Engineer: The target is bacterial 30S ribosomal protein S30: MELQIEARNLELRQSWKDRIEQEKEKLLRHHPGLVHHLRATVEGTKQYKEGGYELLVVASVPNDTVVVKKRGEKVTTLIVEAFDTLGLQLKEMQRKKRQTFKTQDTERFNALDEATEAGAPE

The starting nanobody is: EVQLLESGGGEVQPGGSLRLSCAASGFTLSKYVMSWYRQAPGKQREWVSTILYDGGTMYAESVKGRFTISRDNAKNTLYLQMSSLRAEDTAVYYCAALGTTAATSENYQYWGQGTLVTVKP

Here is the predicted structure of the unmutated complex.
Amino acid sequence: MELQIEARNLELRQSWKDRIEQEKEKLLRHHPGLVHHLRATVEGTKQYKEGGYELLVVASVPNDTVVVKKRGEKVTTLIVEAFDTLGLQLKEMQRKKRQTFKTQDTERFNALDEATEAGAPE
Amino acid sequence: EVQLLESGGGEVQPGGSLRLSCAASGFTLSKYVMSWYRQAPGKQREWVSTILYDGGTMYAESVKGRFTISRDNAKNTLYLQMSSLRAEDTAVYYCAALGTTAATSENYQYWGQGTLVTVKP
């Protein structure tokens, strides 16, 4: 897995790089082998009216990309929020892939009483 | 109001080249994350390439080194230069624009109608 960290109109702080690395490691633990390339770009946006910074994170996965953009005044907060959002998007992609097996679930439902499974505690 | 119109598709022999265009209207293309996707008959839609606000580019592994995404801000047009084309590149190619939030291909806000590329085996 390749990671690229870029900056525009500012200098990257080491604390930002360290945090991106930490969040990347967490993401990879939860989604092993899924992400091929990750690009994070931090840009200063003060000249354009709102927020101090913009963070763009793009992840390449098999057959798709996931793009997350966050704006705000504190880059470390943007990093955490962006990687959390990226993780949710990756989970959603994997859930939708599992729906291709709905025929299997239907056959199990016909063979097994649905009420038995529905009676389980949440 | 917002429209994406692809053009430049056609037939080409293996090893050949084509340049696809995507003219955008109703928004400023350079303020969006812009992507190319493709779909072959009977297959899932597949990501090809993305160009970001900052001009950074990303490519699917299957096209890296052969395809180049670019844009012309004065013409508000996205391009995909395809070279060293192979039979597996045969597909309908779509351009897509991502708004301001997180998305996968299922969440892109605007899509073009597609242009067909056929690489004869």

How does it sit?

Analyst: It has no reliably predicted placement, so its contacts are unknown. All structures and binding outcomes here are computed, not measured. Residues are numbered sequentially along each chain, and the best design so far is the reference.

Engineer: How does G56K in CDR2 with Y108H in CDR3 stack up against the start?

Analyst: Behind it in predicted binding. The placement stays uncertain, so no contact explains why.

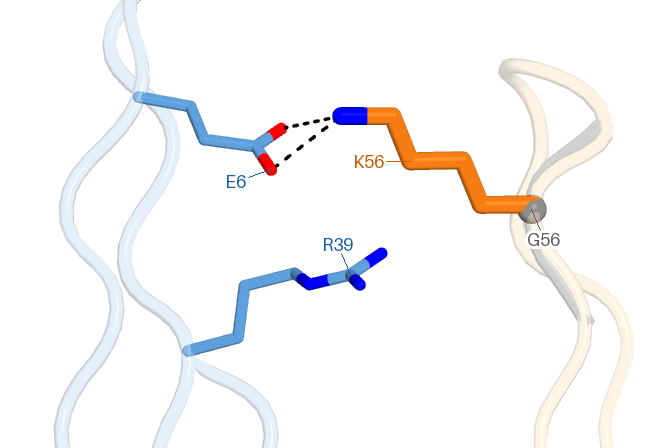
G56K is shown with target E6 and R39, the old side chain gray, the new orange and target residues blue. Here and below, any dashes link polar atoms that lie close in one sampled model; only those that persist from model to model count as bonds in the text.

Engineer: True or false: G56R with E106Y in CDR3 changes binding very little.

Analyst: True, as modelled. The pair makes the binder more positive without settling its position.

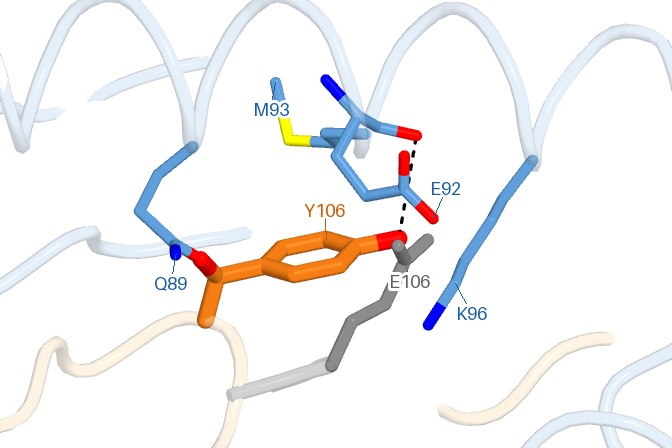
E106Y is shown with target Q89, E92, M93 and K96.

Engineer: What is expected of L52Y in CDR2 with Y108G?

Analyst: Probably diminished binding. One loop gains an aromatic ring, another loses one, and no clear pose emerges.

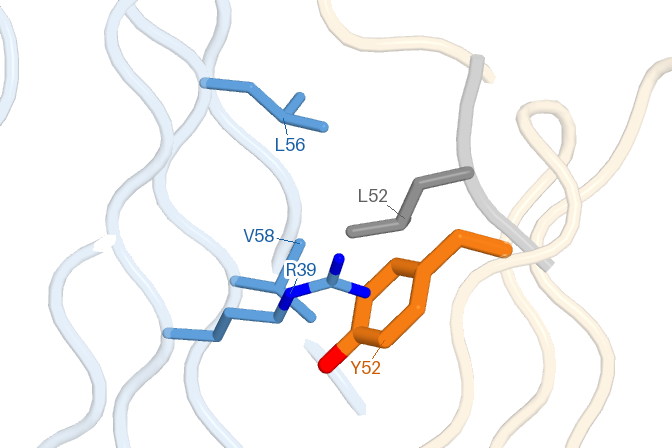
L52Y is shown with target R39, L56 and V58.

Engineer: How does G56E alone compare with the reference?

Analyst: It is predicted to fall behind. Added negative charge or lost glycine flexibility could be responsible, but the pose is too uncertain to tell.

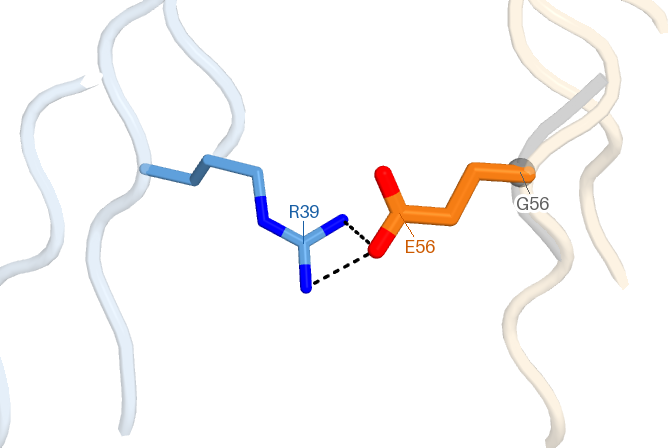
G56E is shown with target R39.

Engineer: True or false: V33W in CDR1, with T100Y and S105K in CDR3, makes little difference.

Analyst: False; predicted binding deteriorates. All three side chains grow, and the binder remains unplaced.

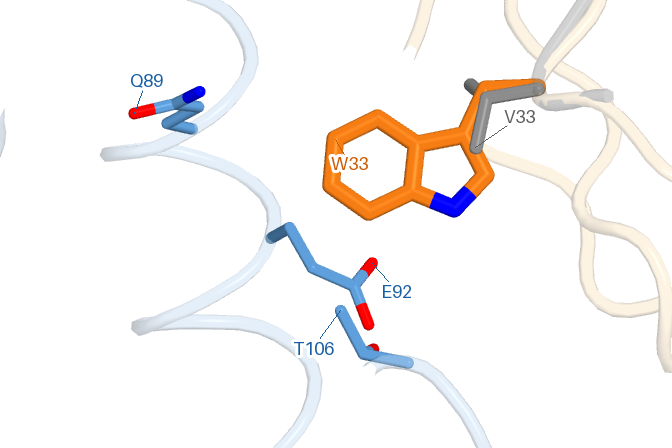
V33W is shown with target Q89, E92 and T106.

Engineer: What is the expected outcome of T104S with E106S in CDR3?

Analyst: Probably weaker binding. A methyl group and a negative charge go, with no dependable contacts to interpret.

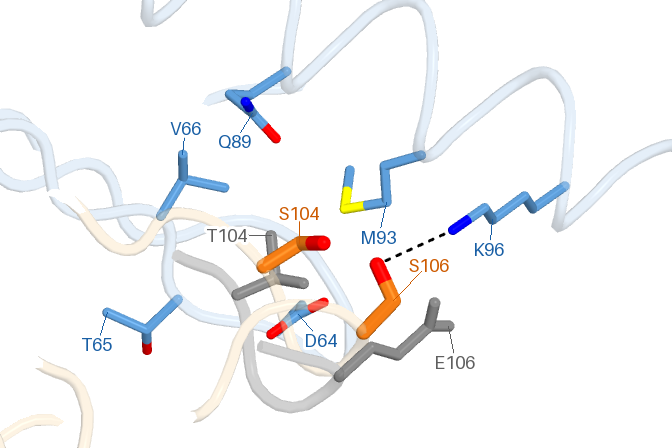
T104S and E106S are shown with target D64, T65, V66, Q89, M93 and K96.

Engineer: Where does G56Q with the CDR3 edits L98I and S105G stand?

Analyst: Behind the reference in predicted binding. The pose is unresolved, and the edits' effects cannot be separated.

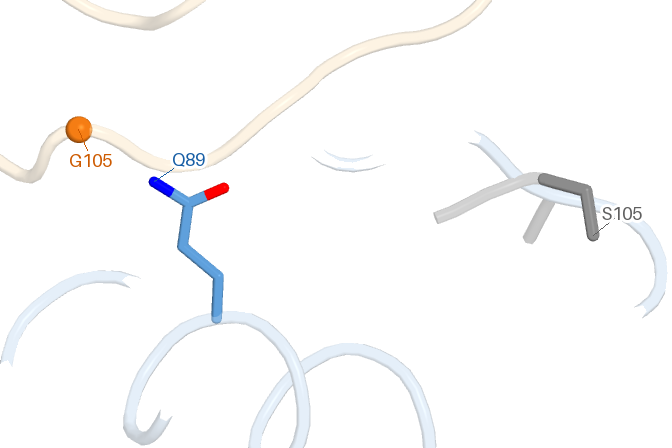
S105G is shown with target Q89.

Engineer: True or false: L52W, G56N and S105R together leave binding much the same.

Analyst: False; modelled binding worsens. The bulkier side chains bring no definite pose, and the start remains the reference.

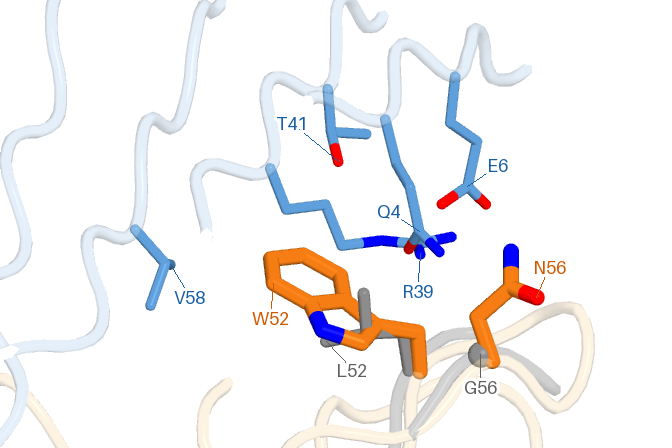
L52W and G56N are shown with target Q4, E6, R39, T41 and V58.

Engineer: What should we expect from A102D with S105A in CDR3?

Analyst: Probably unchanged binding. Adding a carboxylate and removing a hydroxyl leaves the placement uncertain, and the pair is not kept.

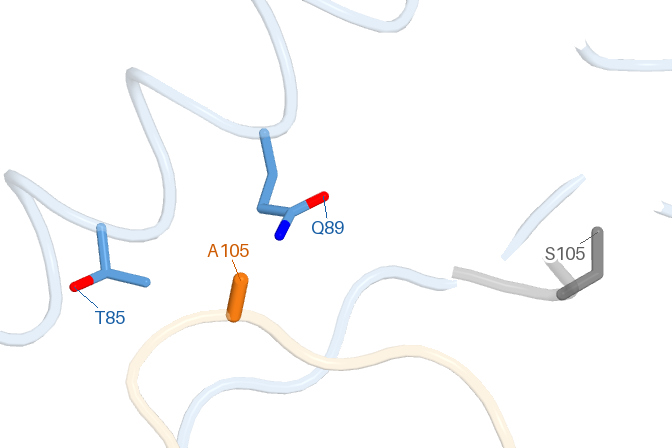
S105A is shown with target T85 and Q89.

Engineer: How does A102D with E106S stack up?

Analyst: Ahead in predicted binding, so it becomes the reference. A pose now emerges along the target's strands, with binder D102 grazing target K69, K70 and R71, and binder S106 brushing Q89 on a target helix. Moving the loop's negative charge toward that basic stretch plausibly helps. Each edit has appeared with another partner without a gain, so neither earns sole credit.

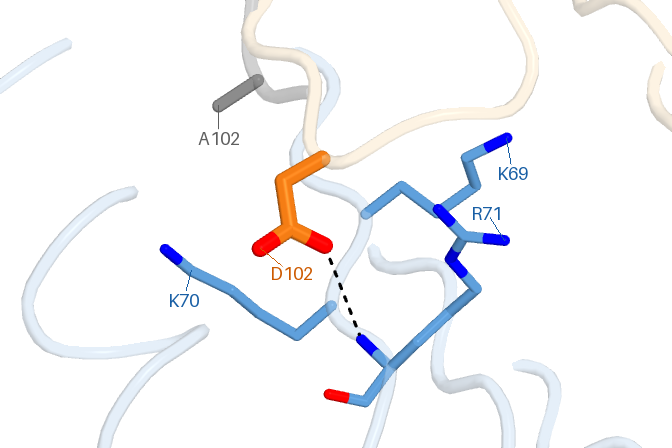
A102D is shown with target K69, K70 and R71.

Engineer: Next come Y53E, A103L and S105I. In CDR2, Y53 rests against target L56 and K69, hydrogen-bonding to K69 and, through its backbone, to R8. In CDR3, A103 skims target V67, V68 and K69, while S105 skims V67 and Q89. True or false: binding changes very little.

Analyst: False; predicted binding deteriorates, and the pose becomes uncertain again. Glutamate probably cannot replace the ring's packing, though the enlarged CDR3 residues may also crowd the interface.

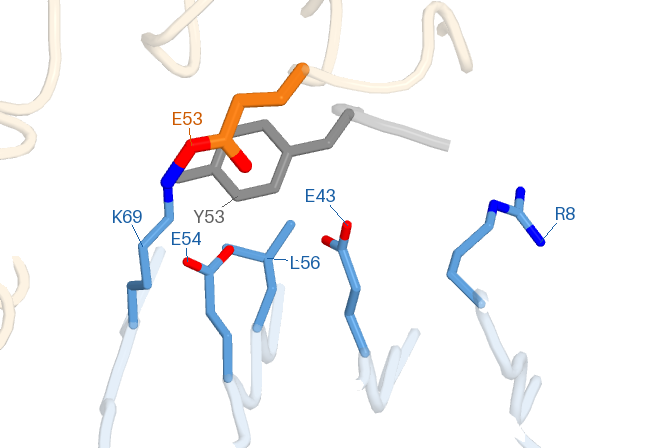
Y53E is shown with target R8, E43, E54, L56 and K69.

Engineer: What is expected of Q109D, at a CDR3 position with no lasting target contact?

Analyst: Probably improved binding, and the edit is kept. D109 has no lasting contact either, but hydrogen bonds appear from binder Y53 to target E54 and from binder S105 to the backbone of target T65. The effect seems indirect, perhaps through loop shape.

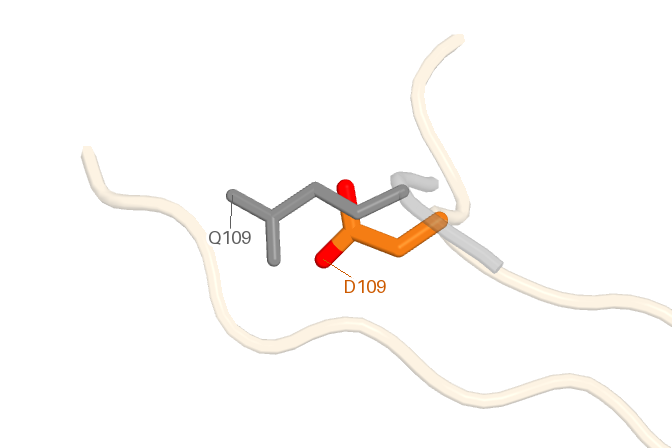
Q109D is shown with no target residue near enough to draw.

Engineer: Consider L52A, L98A and Y108L. Binder L52 packs against target R39, L56 and V58, L98 meets target V67, and Y108 only grazes target T65 and V67. How does this design compare?

Analyst: It is predicted to come out ahead and becomes the reference. The binder shifts, with both alanines touching only lightly. L108 lies against target D64 and T65, its backbone hydrogen-bonding to D64. Binder S35 gains a hydrogen bond to target T65, while framework Y37 trades its bond to target D64 for one to the V61 backbone and packs against P62. Binder V33 loses its packing with target L56, and binder W47 its backbone bond with target N63. Smaller side chains may let the binder reseat, though no edit is isolated.

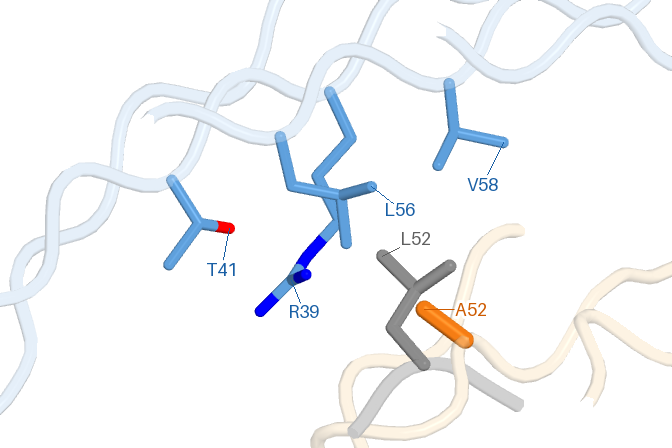
L52A is shown with target R39, T41, L56 and V58.

Engineer: Now S35G with T104H. S35 in CDR1 has that bond to target T65, and binder T104 pairs backbone to backbone with target K69. True or false: binding hardly changes.

Analyst: False; predicted binding deteriorates sharply. G35 makes no stable contact, and H104 merely brushes target Q89. Binder Y37 switches its bond from the backbone of target V61 to that of T65, and binder S105 stops packing against target V68. Glycine lacks serine's hydroxyl, and histidine may displace CDR3; either could drive the loss.

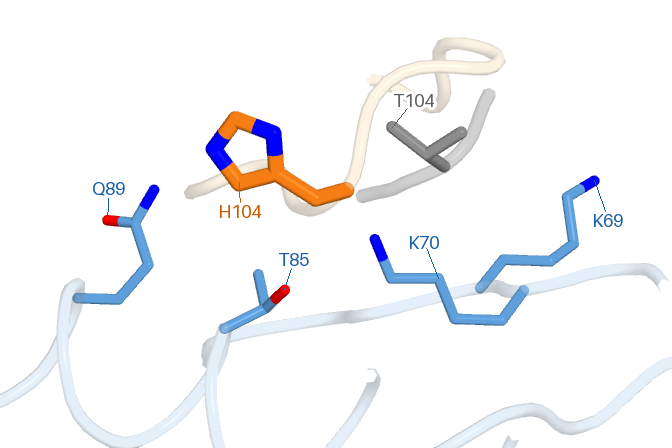
T104H is shown with target K69, K70, T85 and Q89.

Engineer: What is expected of M58L with L108Q? M58 in CDR2 lies across target H37, R39 and V58, and binder L108 holds target D64 and T65.

Analyst: Probably much weaker binding, with no reliable pose left. Branched leucine may fit poorly where flexible methionine lies, or polar glutamine may spoil the packing at 108. Neither edit is kept.

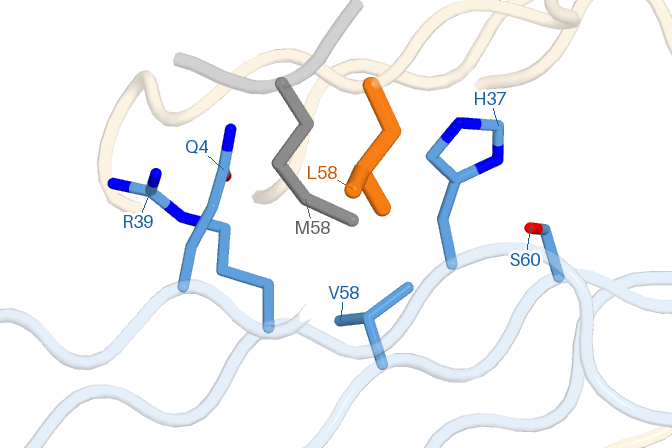
M58L is shown with target Q4, H37, R39, V58 and S60.

Engineer: Take A103G, T104S and S105A. Binder A103 grazes target K69, T104 has the backbone bond to it, and S105 packs against target V68 and Q89, hydrogen-bonding to the latter. How does this stack up?

Analyst: Ahead in predicted binding, and all three carry forward. G103 takes over the backbone pairing with target K69 and adds a backbone bond to K70. S104 touches only lightly, while A105 still rests on target Q89. Binder N107 now hydrogen-bonds to that glutamine, and binder D102 packs against target R71. Glycine's flexibility may help the loop follow the strand, but the edits share the credit.

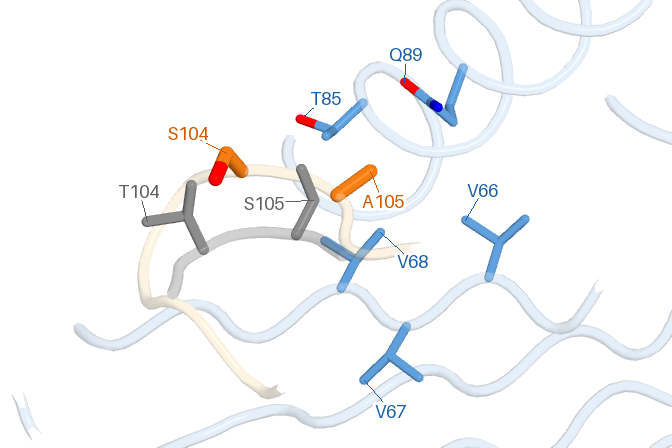
S105A and T104S are shown with target V66, V67, V68, T85 and Q89.

Engineer: Then K31S with T100V. K31 in CDR1 has no persistent contact, and T100 in CDR3 skims target V67 and K69. True or false: binding changes very little.

Analyst: False; predicted binding improves, and both are kept. S31 makes no lasting contact, but V100 packs against target V67 and K69, and binder D102 also settles against K69. Replacing a hydroxyl with a methyl plausibly suits the target's valine and the lysine's hydrocarbon stem. Removing the positive charge at 31 could contribute too.

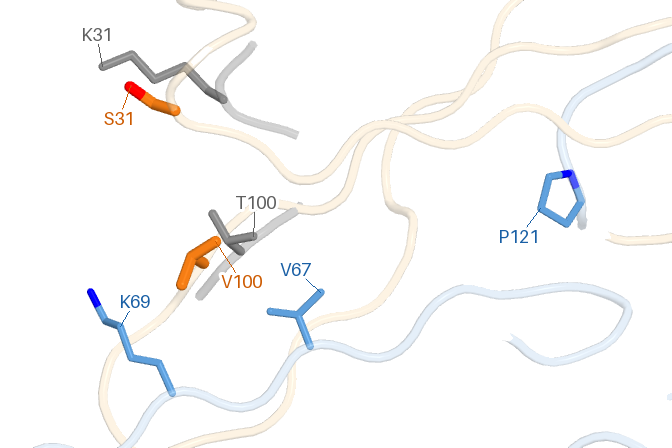
T100V and K31S are shown with target V67, K69 and P121.

Engineer: Which design is best overall?

Analyst: That one, with a confidently modelled interface and far better predicted binding than the start. It carries K31S, L52A, L98A, T100V, A102D, A103G, T104S, S105A, E106S, Y108L and Q109D: EVQLLESGGGEVQPGGSLRLSCAASGFTLSSYVMSWYRQAPGKQREWVSTIAYDGGTMYAESVKGRFTISRDNAKNTLYLQMSSLRAEDTAVYYCAAAGVTDGSASNLDYWGQGTLVTVKP

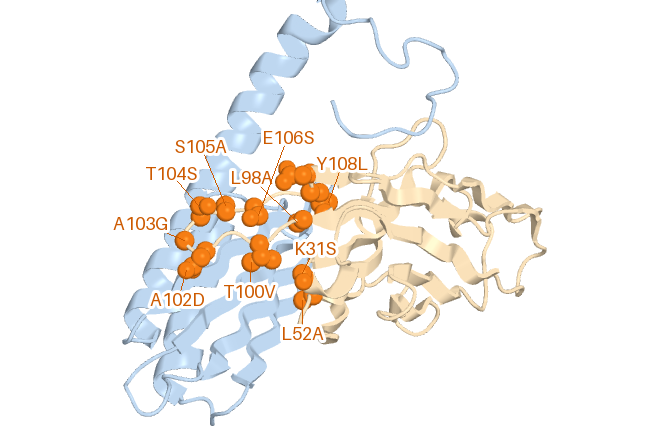
The final complex is shown with the target pale blue, the binder pale orange and side chains that differ from the start as orange spheres.

Engineer: What does this target want from a binder?

Analyst: The predictions favor a CDR3 that follows the target from D64 to R71, with small residues at binder positions 103 to 106. G103 and S106 pair their backbones with target K69 and V67. Around them, the favored binder has compact nonpolar V100, acidic D102 beside the basic stretch, N107 hydrogen-bonding to target D64 and Q89, and L108 packing against target D64 and T65. Aspartate at 109 appears to help indirectly, and alanines at 52 and 98 are favored in combination with L108.

Outside CDR3, the hydroxyl-bearing S35 and Y37 bond to target T65, while aromatic W47 and flexible M58 cover the surface around target H37. Binder Y53 supplies a ring for target L56 and a hydrogen bond to E54. Binder D54 and K64, never edited, form salt bridges with target R39 and E2.

The predictions disfavor glutamate at 56, designs that add bulk at 52 or 103 to 105, and those that give up S35, Y53, M58 or L108. Apart from G56E, those cautions rest on combined edits, so each position's share is uncertain.